Mutating a nanobody against an Acinetobacter DUF1871 domain-containing protein

Target sequence: MNTEDKSDFFIHQLHEILLKDWDPKNIQKKPEFEDEYDSYIEDLLDIFAEENASQTQIVELLLYIEDTLSLKPNEKRAVSVADKIWQAFEEFIS

Starting nanobody, numbered sequentially along the chain like the target: QVQLVESGGGLVQPGRSLRLSCAASGYTGNFLFAAWYRQAPGKQRELVASILLSGETDYADSVKGRFTISRDNGKNTVYLQMNSLKPEDTAVYYCNVLFKRYWGQGTQVTVSS

Folding the sequences together gives this model.
Amino acid sequence: MNTEDKSDFFIHQLHEILLKDWDPKNIQKKPEFEDEYDSYIEDLLDIFAEENASQTQIVELLLYIEDTLSLKPNEKRAVSVADKIWQAFEEFIS
Amino acid sequence: QVQLVESGGGLVQPGRSLRLSCAASGYTGNFLFAAWYRQAPGKQRELVASILLSGETDYADSVKGRFTISRDNGKNTVYLQMNSLKPEDTAVYYCNVLFKRYWGQGTQVTVSS
Repeated sequence: MNTEDKSDFFIHQLHEILLKDWDPKNIQKKPEFEDEYDSYIEDLLDIFAEENASQTQIVELLLYIEDTLSLKPNEKRAVSVADKIWQAFEEFIS
Repeated sequence: QVQLVESGGGLVQPGRSLRLSCAASGYTGNFLFAAWYRQAPGKQRELVASILLSGETDYADSVKGRFTISRDNGKNTVYLQMNSLKPEDTAVYYCNVLFKRYWGQGTQVTVSS
């Protein structure tokens, strides 16, 4: 898999994780809203671009977004989703 | 708010070299993905070279051994060193970072005797 394919796959993984495993708005079965979380991919990429990127930063981001959306923050989900996101990042840089 | 500016293109004779630069303003992180694409008249845009955060690089077969992609994260700049240029390398060259989100306006490279 070339570098462009690895890049596209990583973005695809983030999209799928946010939509299928996180999904705080419960929209995954509504295909017209599949892009709803795409702006948060940019926030994740900003975390990964820092030398000090950490899984804790992802948990904090997800909880922050849930609070900003006036949703009840779900720490167990945020931790589980952050773990999947971090694993995708580790595959990307391996 | 992120702006990419390509530079370093021009008209050169076959066998000569050019170094393209892509300066990213408004961006302060490391490049997770950066790439150079090119588009010749009447052809589709094609990937020329790419570099991942890990340092892994990839090149189109037509440029392997002649072109080198590199980056300087401290200057927020991506480079393409183009050696042994051929007429077939004539194209507009575009820089891309952050997974197709940000593109420059392009810089013309013309290789002609």

All structures and binding effects described here come from computation, not from measurement.

Leu32 to Tyr with Leu52 to Asn in the nanobody: keep or toss, binding-wise?

Prediction: Toss; binding is much worse than for the starting design, which remains the baseline. Leu32, in CDR1, rests against the target's Leu45, Phe48 and Ala49, while Leu52, in CDR2, lies against its Thr3, Lys6 and Phe92. The variant cannot be placed reliably on the target. Added bulk at 32 and polarity at 52 could each spoil a hydrophobic fit.

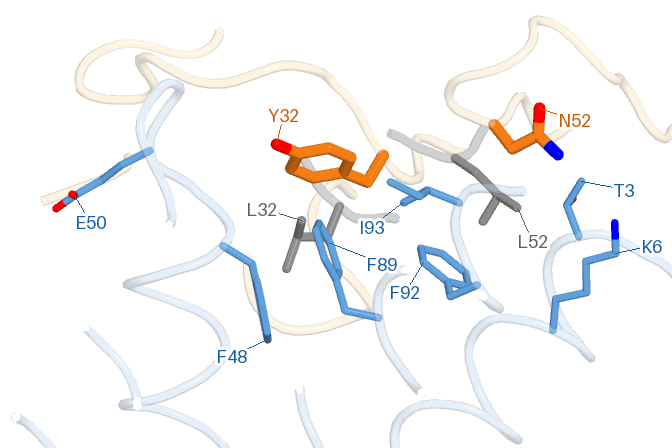
Leu32 to Tyr and Leu52 to Asn, with old side chains gray, new ones orange and target residues, including Lys6, Phe48 and Phe92, blue. These views use one predicted model apiece and draw its polar contacts as dashes; the description keeps to bonds found in a majority of the models.

Does Ser50 to Asp with Leu53 to Ala give better predicted affinity than the baseline has?

Prediction: No, poorer affinity. In CDR2, Ser50 hydrogen-bonds to the target's Thr3, and Leu53 covers its Phe89 and Ile93. The variant's position is uncertain, but aspartate would bring negative charge near the target's Glu4, and alanine would cover less hydrophobic surface. Either might explain the loss.

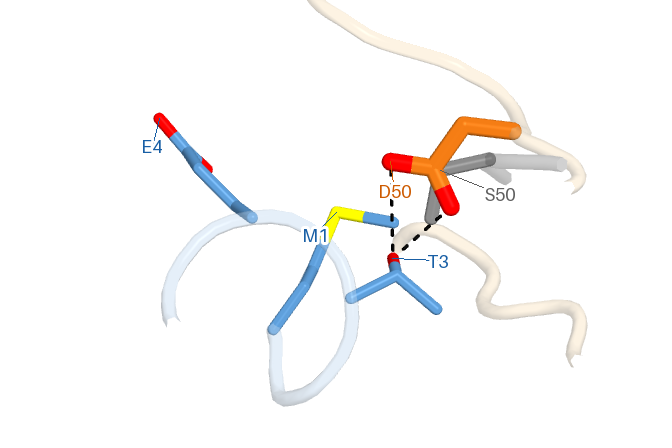
Ser50 to Asp, with the target's Met1, Thr3 and Glu4.

Is Leu32 to Phe with Ser50 to Leu harmful or helpful?

Prediction: Very harmful, apparently. No dependable binding arrangement emerges. Phenylalanine keeps position 32 hydrophobic, but its rigid ring may not fit where leucine meets the target's Leu45, Phe48 and Ala49. Leucine at 50 also cannot make serine's side-chain hydrogen bond to target Thr3.

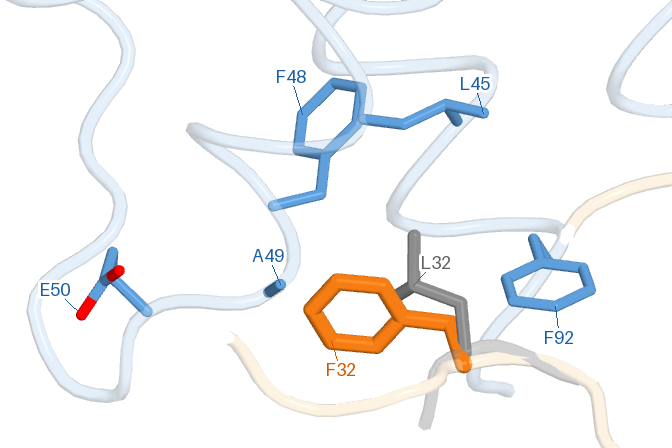
Leu32 to Phe, laid onto the earlier design's pose, with the target's Leu45, Phe48 and Ala49.

What is the binding consequence of Leu32 to Thr with Leu52 to Asp?

Prediction: Greatly reduced binding. Both leucines give way to shorter, more polar side chains, and the model finds no convincing complex. Threonine probably covers less of the target's Phe48 patch. Aspartate might pair with target Lys6, but would put a charge beside the Phe92 ring.

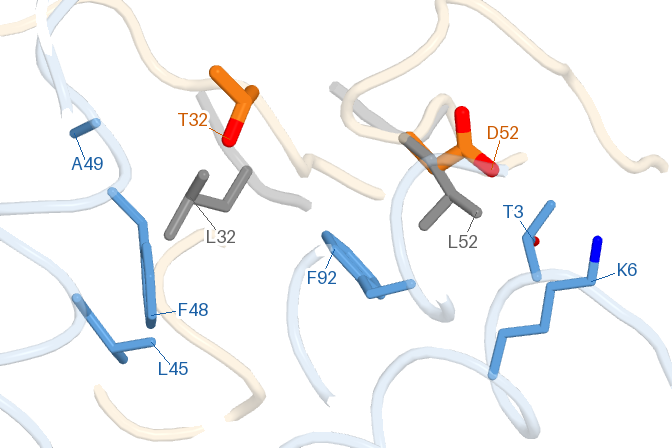
Leu32 to Thr and Leu52 to Asp, laid onto the earlier design's pose, with the target's Lys6, Leu45, Phe48 and Phe92.

By your best estimate, does Gly29 to Ser with Glu56 to Leu strengthen, weaken or preserve binding?

Prediction: Weakens it sharply, by this estimate. Gly29, in CDR1, only grazes the target's Ala49, whereas Glu56, in CDR2, lies against its Thr3 and forms a salt bridge with its Lys6. Leucine cannot supply that charge, and serine may restrict a loop shape that glycine allows. With no trustworthy placement, both explanations are tentative.

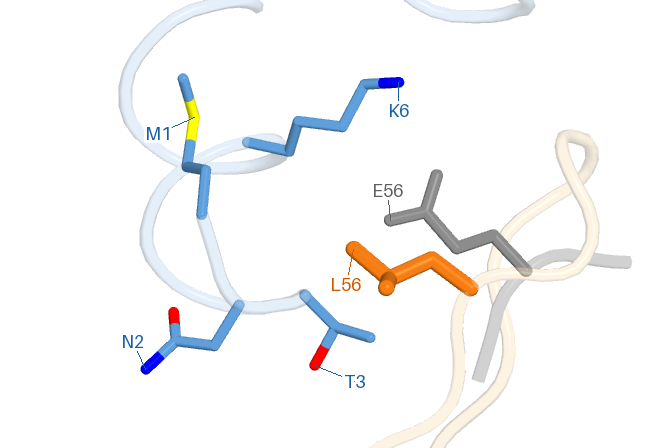
Glu56 to Leu, with the target's Thr3 and Lys6.

Ser50 to Leu with Ser54 to Thr: keep or toss, binding-wise?

Prediction: Either. Binding is about the same, and the baseline is retained. Leu50 trades a hydrogen bond to the target's Thr3 for packing against its Thr3 and Glu4, while Thr54 largely gives up serine's contact with its Ile93. The nanobody's Thr57 gains a backbone hydrogen bond to target Thr3, but framework Tyr37 loses its bond to target Glu4, and Leu53 leaves target Phe89. Since Leu50 is tolerated here, Phe32 is the likelier cause of their earlier joint loss.

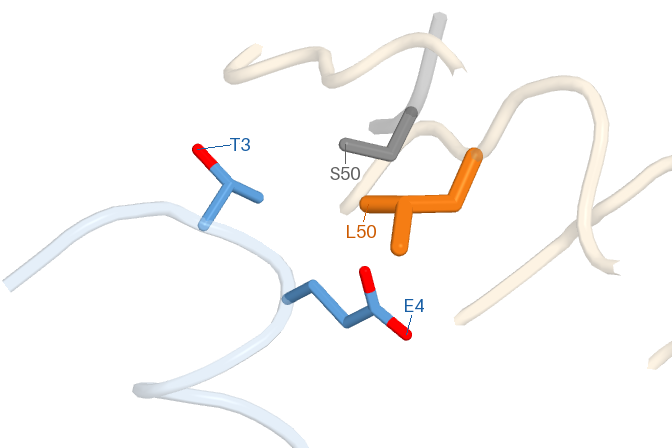
Ser50 to Leu, with the target's Thr3 and Glu4.

Does Ser54 to Asp with Glu56 to Asp give better predicted affinity than the baseline has?

Prediction: No, poorer affinity. The model cannot settle where this variant sits. Asp56 keeps the negative charge but may be too short to reach the target's Lys6 well. Asp54 puts a charge where serine touched the target's hydrophobic Ile93, which may also be costly.

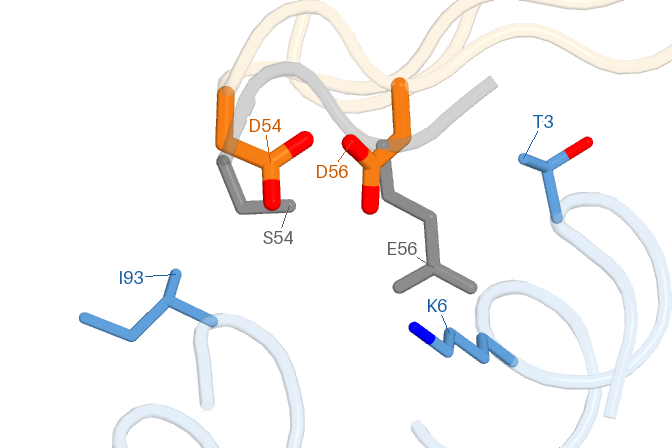
Ser54 to Asp and Glu56 to Asp, with the target's Thr3, Lys6 and Ile93.

Is Thr28 to Lys with Asn30 to Arg harmful or helpful?

Prediction: Helpful, apparently, and both CDR1 mutations enter the baseline. Asn30 hydrogen-bonded to the backbone of the target's Ala49. Arg30 keeps the backbone-to-backbone bond there, adds bonds to the backbone of target Phe48 and Glu50, and rests against Ala49 and Glu51. Position 28 has no lasting target contact before or after. Arginine's reach is a plausible explanation, though either new positive charge could suit this acidic region.

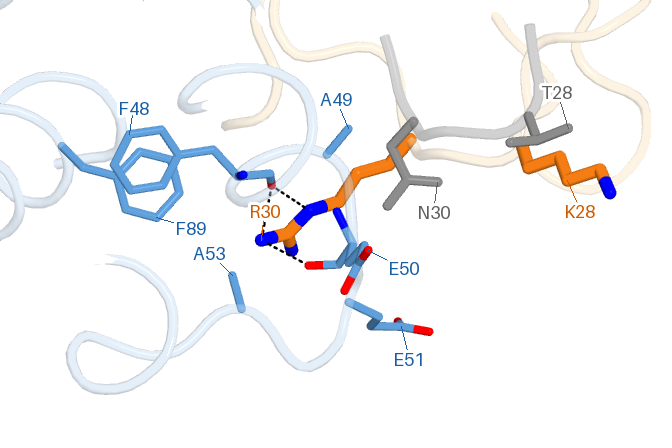
Thr28 to Lys and Asn30 to Arg, with the target's Phe48, Ala49, Glu50 and Glu51.

What is the binding consequence of Tyr27 to Leu with Phe33 to Leu?

Prediction: Greatly reduced binding. In CDR1, Tyr27 just brushes the target's Ala49, and Phe33 leans on its Ser7. Without these rings, no reliable complex is found. The modest contacts hardly explain so large a loss; the rings may also support the loop's shape.

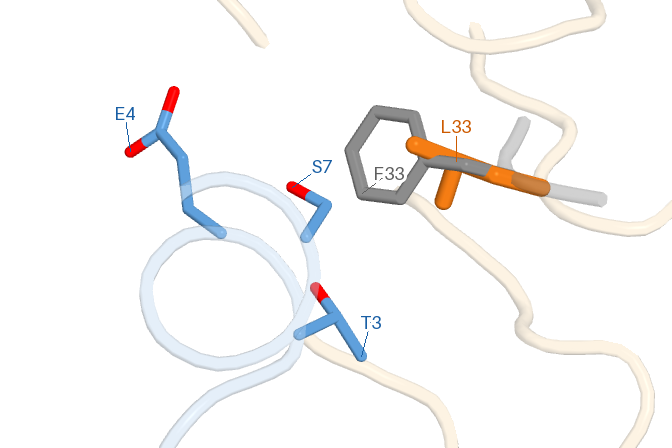
Phe33 to Leu, with the target's Thr3, Glu4 and Ser7.

By your best estimate, does Arg30 to Pro with Phe33 to Tyr strengthen, weaken or preserve binding?

Prediction: Strengthens it, by this estimate, and both join the baseline. Tyr33 keeps the ring against the target's Ser7 and now also touches and hydrogen-bonds to its Glu4, while the nanobody's Tyr37 loses its bond to that glutamate. Pro30 gives up arginine's contacts, but Gly29 takes over the backbone bond to target Ala49, and Tyr27 settles against that alanine. Leu32 shifts from target Leu45 to Phe89, which Leu53 no longer touches. The new hydroxyl, a stiffer loop or both may account for the gain.

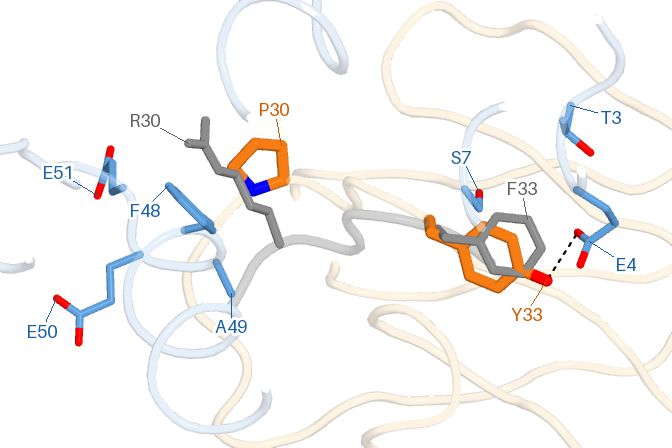
Arg30 to Pro and Phe33 to Tyr, with the target's Glu4, Ser7, Phe48 and Ala49.

Leu52 to Gln with Leu98 to Ala: keep or toss, binding-wise?

Prediction: Toss; binding worsens greatly. Leu98, in CDR3, covers the target's Leu45 and Ala49, and alanine would probably leave a gap. The variant has no well-defined position on the target. Glutamine is another polar replacement for Leu52 that fares badly, suggesting a hydrophobic preference beside target Phe92, though none is tested alone.

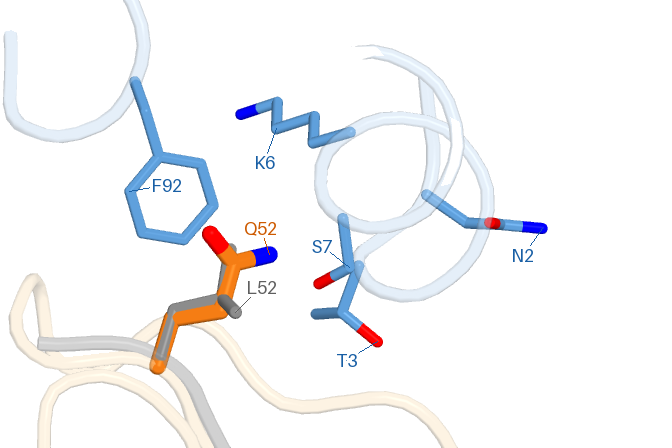
Leu52 to Gln, laid onto the earlier design's pose, with the target's Thr3, Lys6 and Phe92.

Does Tyr27 to Ile with Phe99 to Arg give better predicted affinity than the baseline has?

Prediction: No, far poorer affinity. Phe99, in CDR3, nestles among the target's Ser7, Phe10, Ile11, Leu45 and Phe92, a largely hydrophobic site that should suit a charged arginine poorly. Ile27 also removes the ring resting on target Ala49. The variant's placement is too uncertain to describe new contacts.

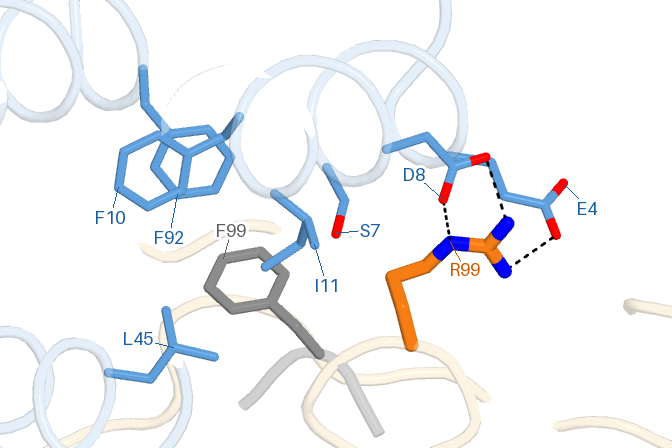
Phe99 to Arg, with the target's Ser7, Phe10, Ile11, Leu45 and Phe92.

Is Leu53 to Tyr with Ser54 to Asn harmful or helpful?

Prediction: Helpful, apparently, so both are carried into the baseline. Tyr53 lies against the target's Ile93, as leucine did. Ser54 has no consistent contact by now, and Asn54 only skims target Lys6 and Ser94. These local changes explain little. However, framework Leu47 and CDR2 Asp58 now touch the target's Met1, and Asp58 hydrogen-bonds to the backbone of its Asn2, suggesting a closer fit around the target's N-terminus.

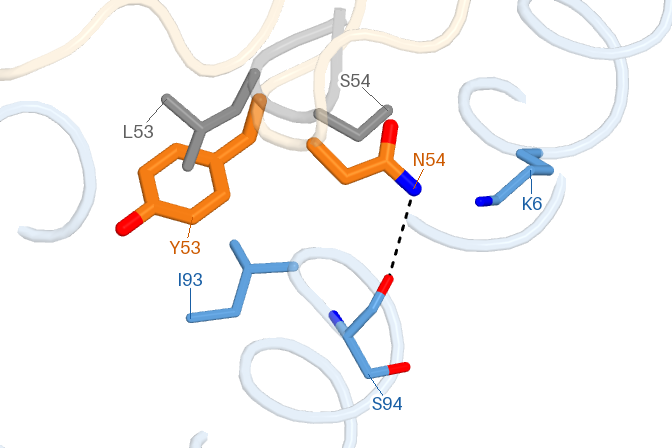
Leu53 to Tyr and Ser54 to Asn, with the target's Lys6, Ile93 and Ser94.

What is the binding consequence of Phe99 to Arg with Arg101 to Lys?

Prediction: Greatly reduced binding. In the baseline, CDR3's Arg101 forms salt bridges with the target's Glu42 and Asp46. Arg99 takes these over, leaving Lys101 merely touching Glu42, but of phenylalanine's contacts it retains only target Leu45. The hydrogen bond from Tyr33 to target Glu4 passes back to Tyr37, Ser50 loses its own bond to Glu4, and Leu47 leaves target Met1. The relocated salt bridges seem unable to compensate for an emptied hydrophobic site.

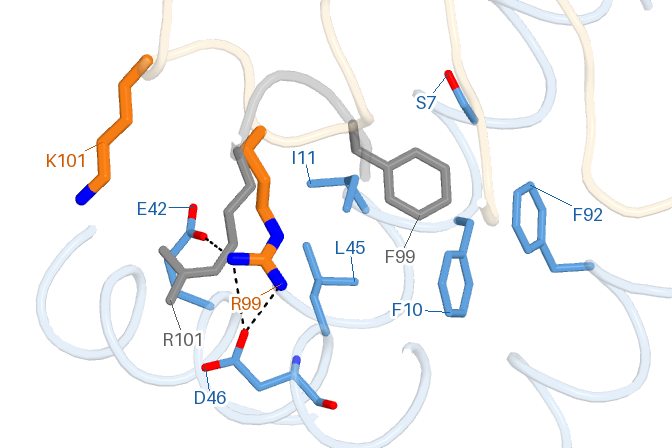
Phe99 to Arg and Arg101 to Lys, with the target's Phe10, Ile11, Glu42, Leu45, Asp46 and Phe92.

By your best estimate, does Pro30 to Arg with Arg101 to Lys strengthen, weaken or preserve binding?

Prediction: Weakens it substantially, by this estimate. Unlike proline, Arg30 hydrogen-bonds to the backbone of target Phe48 and Ala49, but Gly29 loses its bond to Ala49. Lys101 keeps the salt bridge to target Asp46, while the one to Glu42 gives way to a bond with its backbone. Leu47 again leaves target Met1, and Ser50 loses its bond to target Glu4. Arg30 was part of an earlier gain, so suspicion falls on lysine, which may span both acids less well than arginine, though losing proline could also matter.

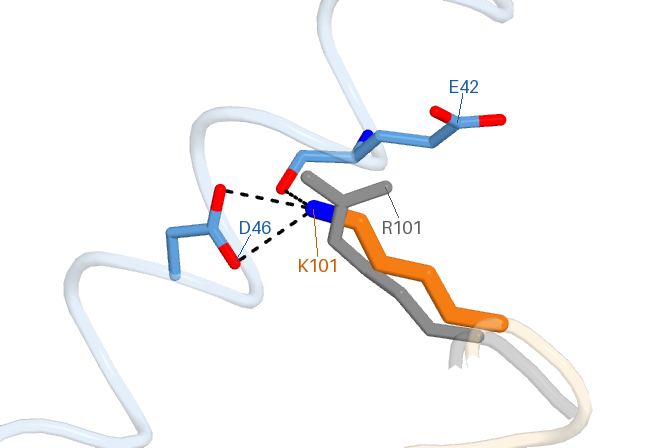
Arg101 to Lys, with the target's Glu42 and Asp46.

Leu98 to Gly with Tyr102 to Arg: keep or toss, binding-wise?

Prediction: Toss; binding is far worse, with no credible complex. Glycine removes the side chain covering the target's Leu45 and Ala49 and may loosen CDR3. Tyr102 hydrogen-bonds to the target's Asp46, and although arginine could in principle pair with that acid, the combination shows no benefit.

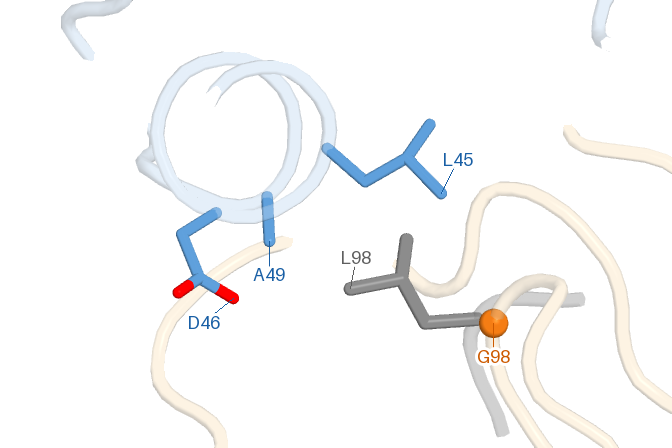
Leu98 to Gly, with the target's Leu45, Asp46 and Ala49.

The best design overall carries Thr28 to Lys, Asn30 to Pro, Phe33 to Tyr, Leu53 to Tyr and Ser54 to Asn. Its interface is modelled with confidence, and it is predicted to bind far better than the starting nanobody.

Final sequence: QVQLVESGGGLVQPGRSLRLSCAASGYKGPFLYAAWYRQAPGKQRELVASILYNGETDYADSVKGRFTISRDNGKNTVYLQMNSLKPEDTAVYYCNVLFKRYWGQGTQVTVSS

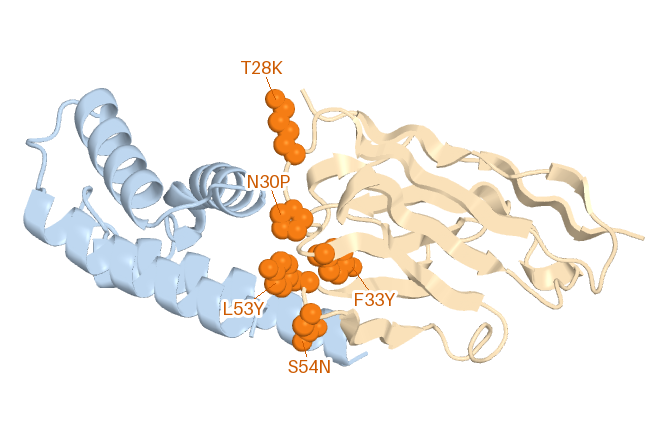
The whole final complex, with the target pale blue, the nanobody pale orange and side chains that differ from the start as orange spheres.

What does this target want from a binder?

The predictions favor well-fitted hydrophobic side chains against its helices: Phe99 among the target's Phe10, Ile11, Leu45 and Phe92, Leu98 on its Leu45 and Ala49, Leu32 on its Phe48 and Phe89, and Leu52 beside its Phe92. Around these, they favor Arg101 and Tyr102 facing the target's Glu42 and Asp46 pair, Glu56 reaching its Lys6, and Tyr33, Ser50 and Asp58 hydrogen-bonding near its N-terminus. Tyr27 and the Gly29 backbone hold target Ala49, with proline favored alongside at 30, while Tyr53 covers target Ile93.

The predictions argue against resizing Leu32, shrinking Leu98, putting polar or charged groups at 52 or 99, dropping the rings at 27 or 33, and adding aspartate at 50 or 54. Even charge-preserving swaps at 56 and 101 accompany predicted losses. Because every step changes a pair of residues, these preferences are inferences, best supported where a position gives the same result with different partners.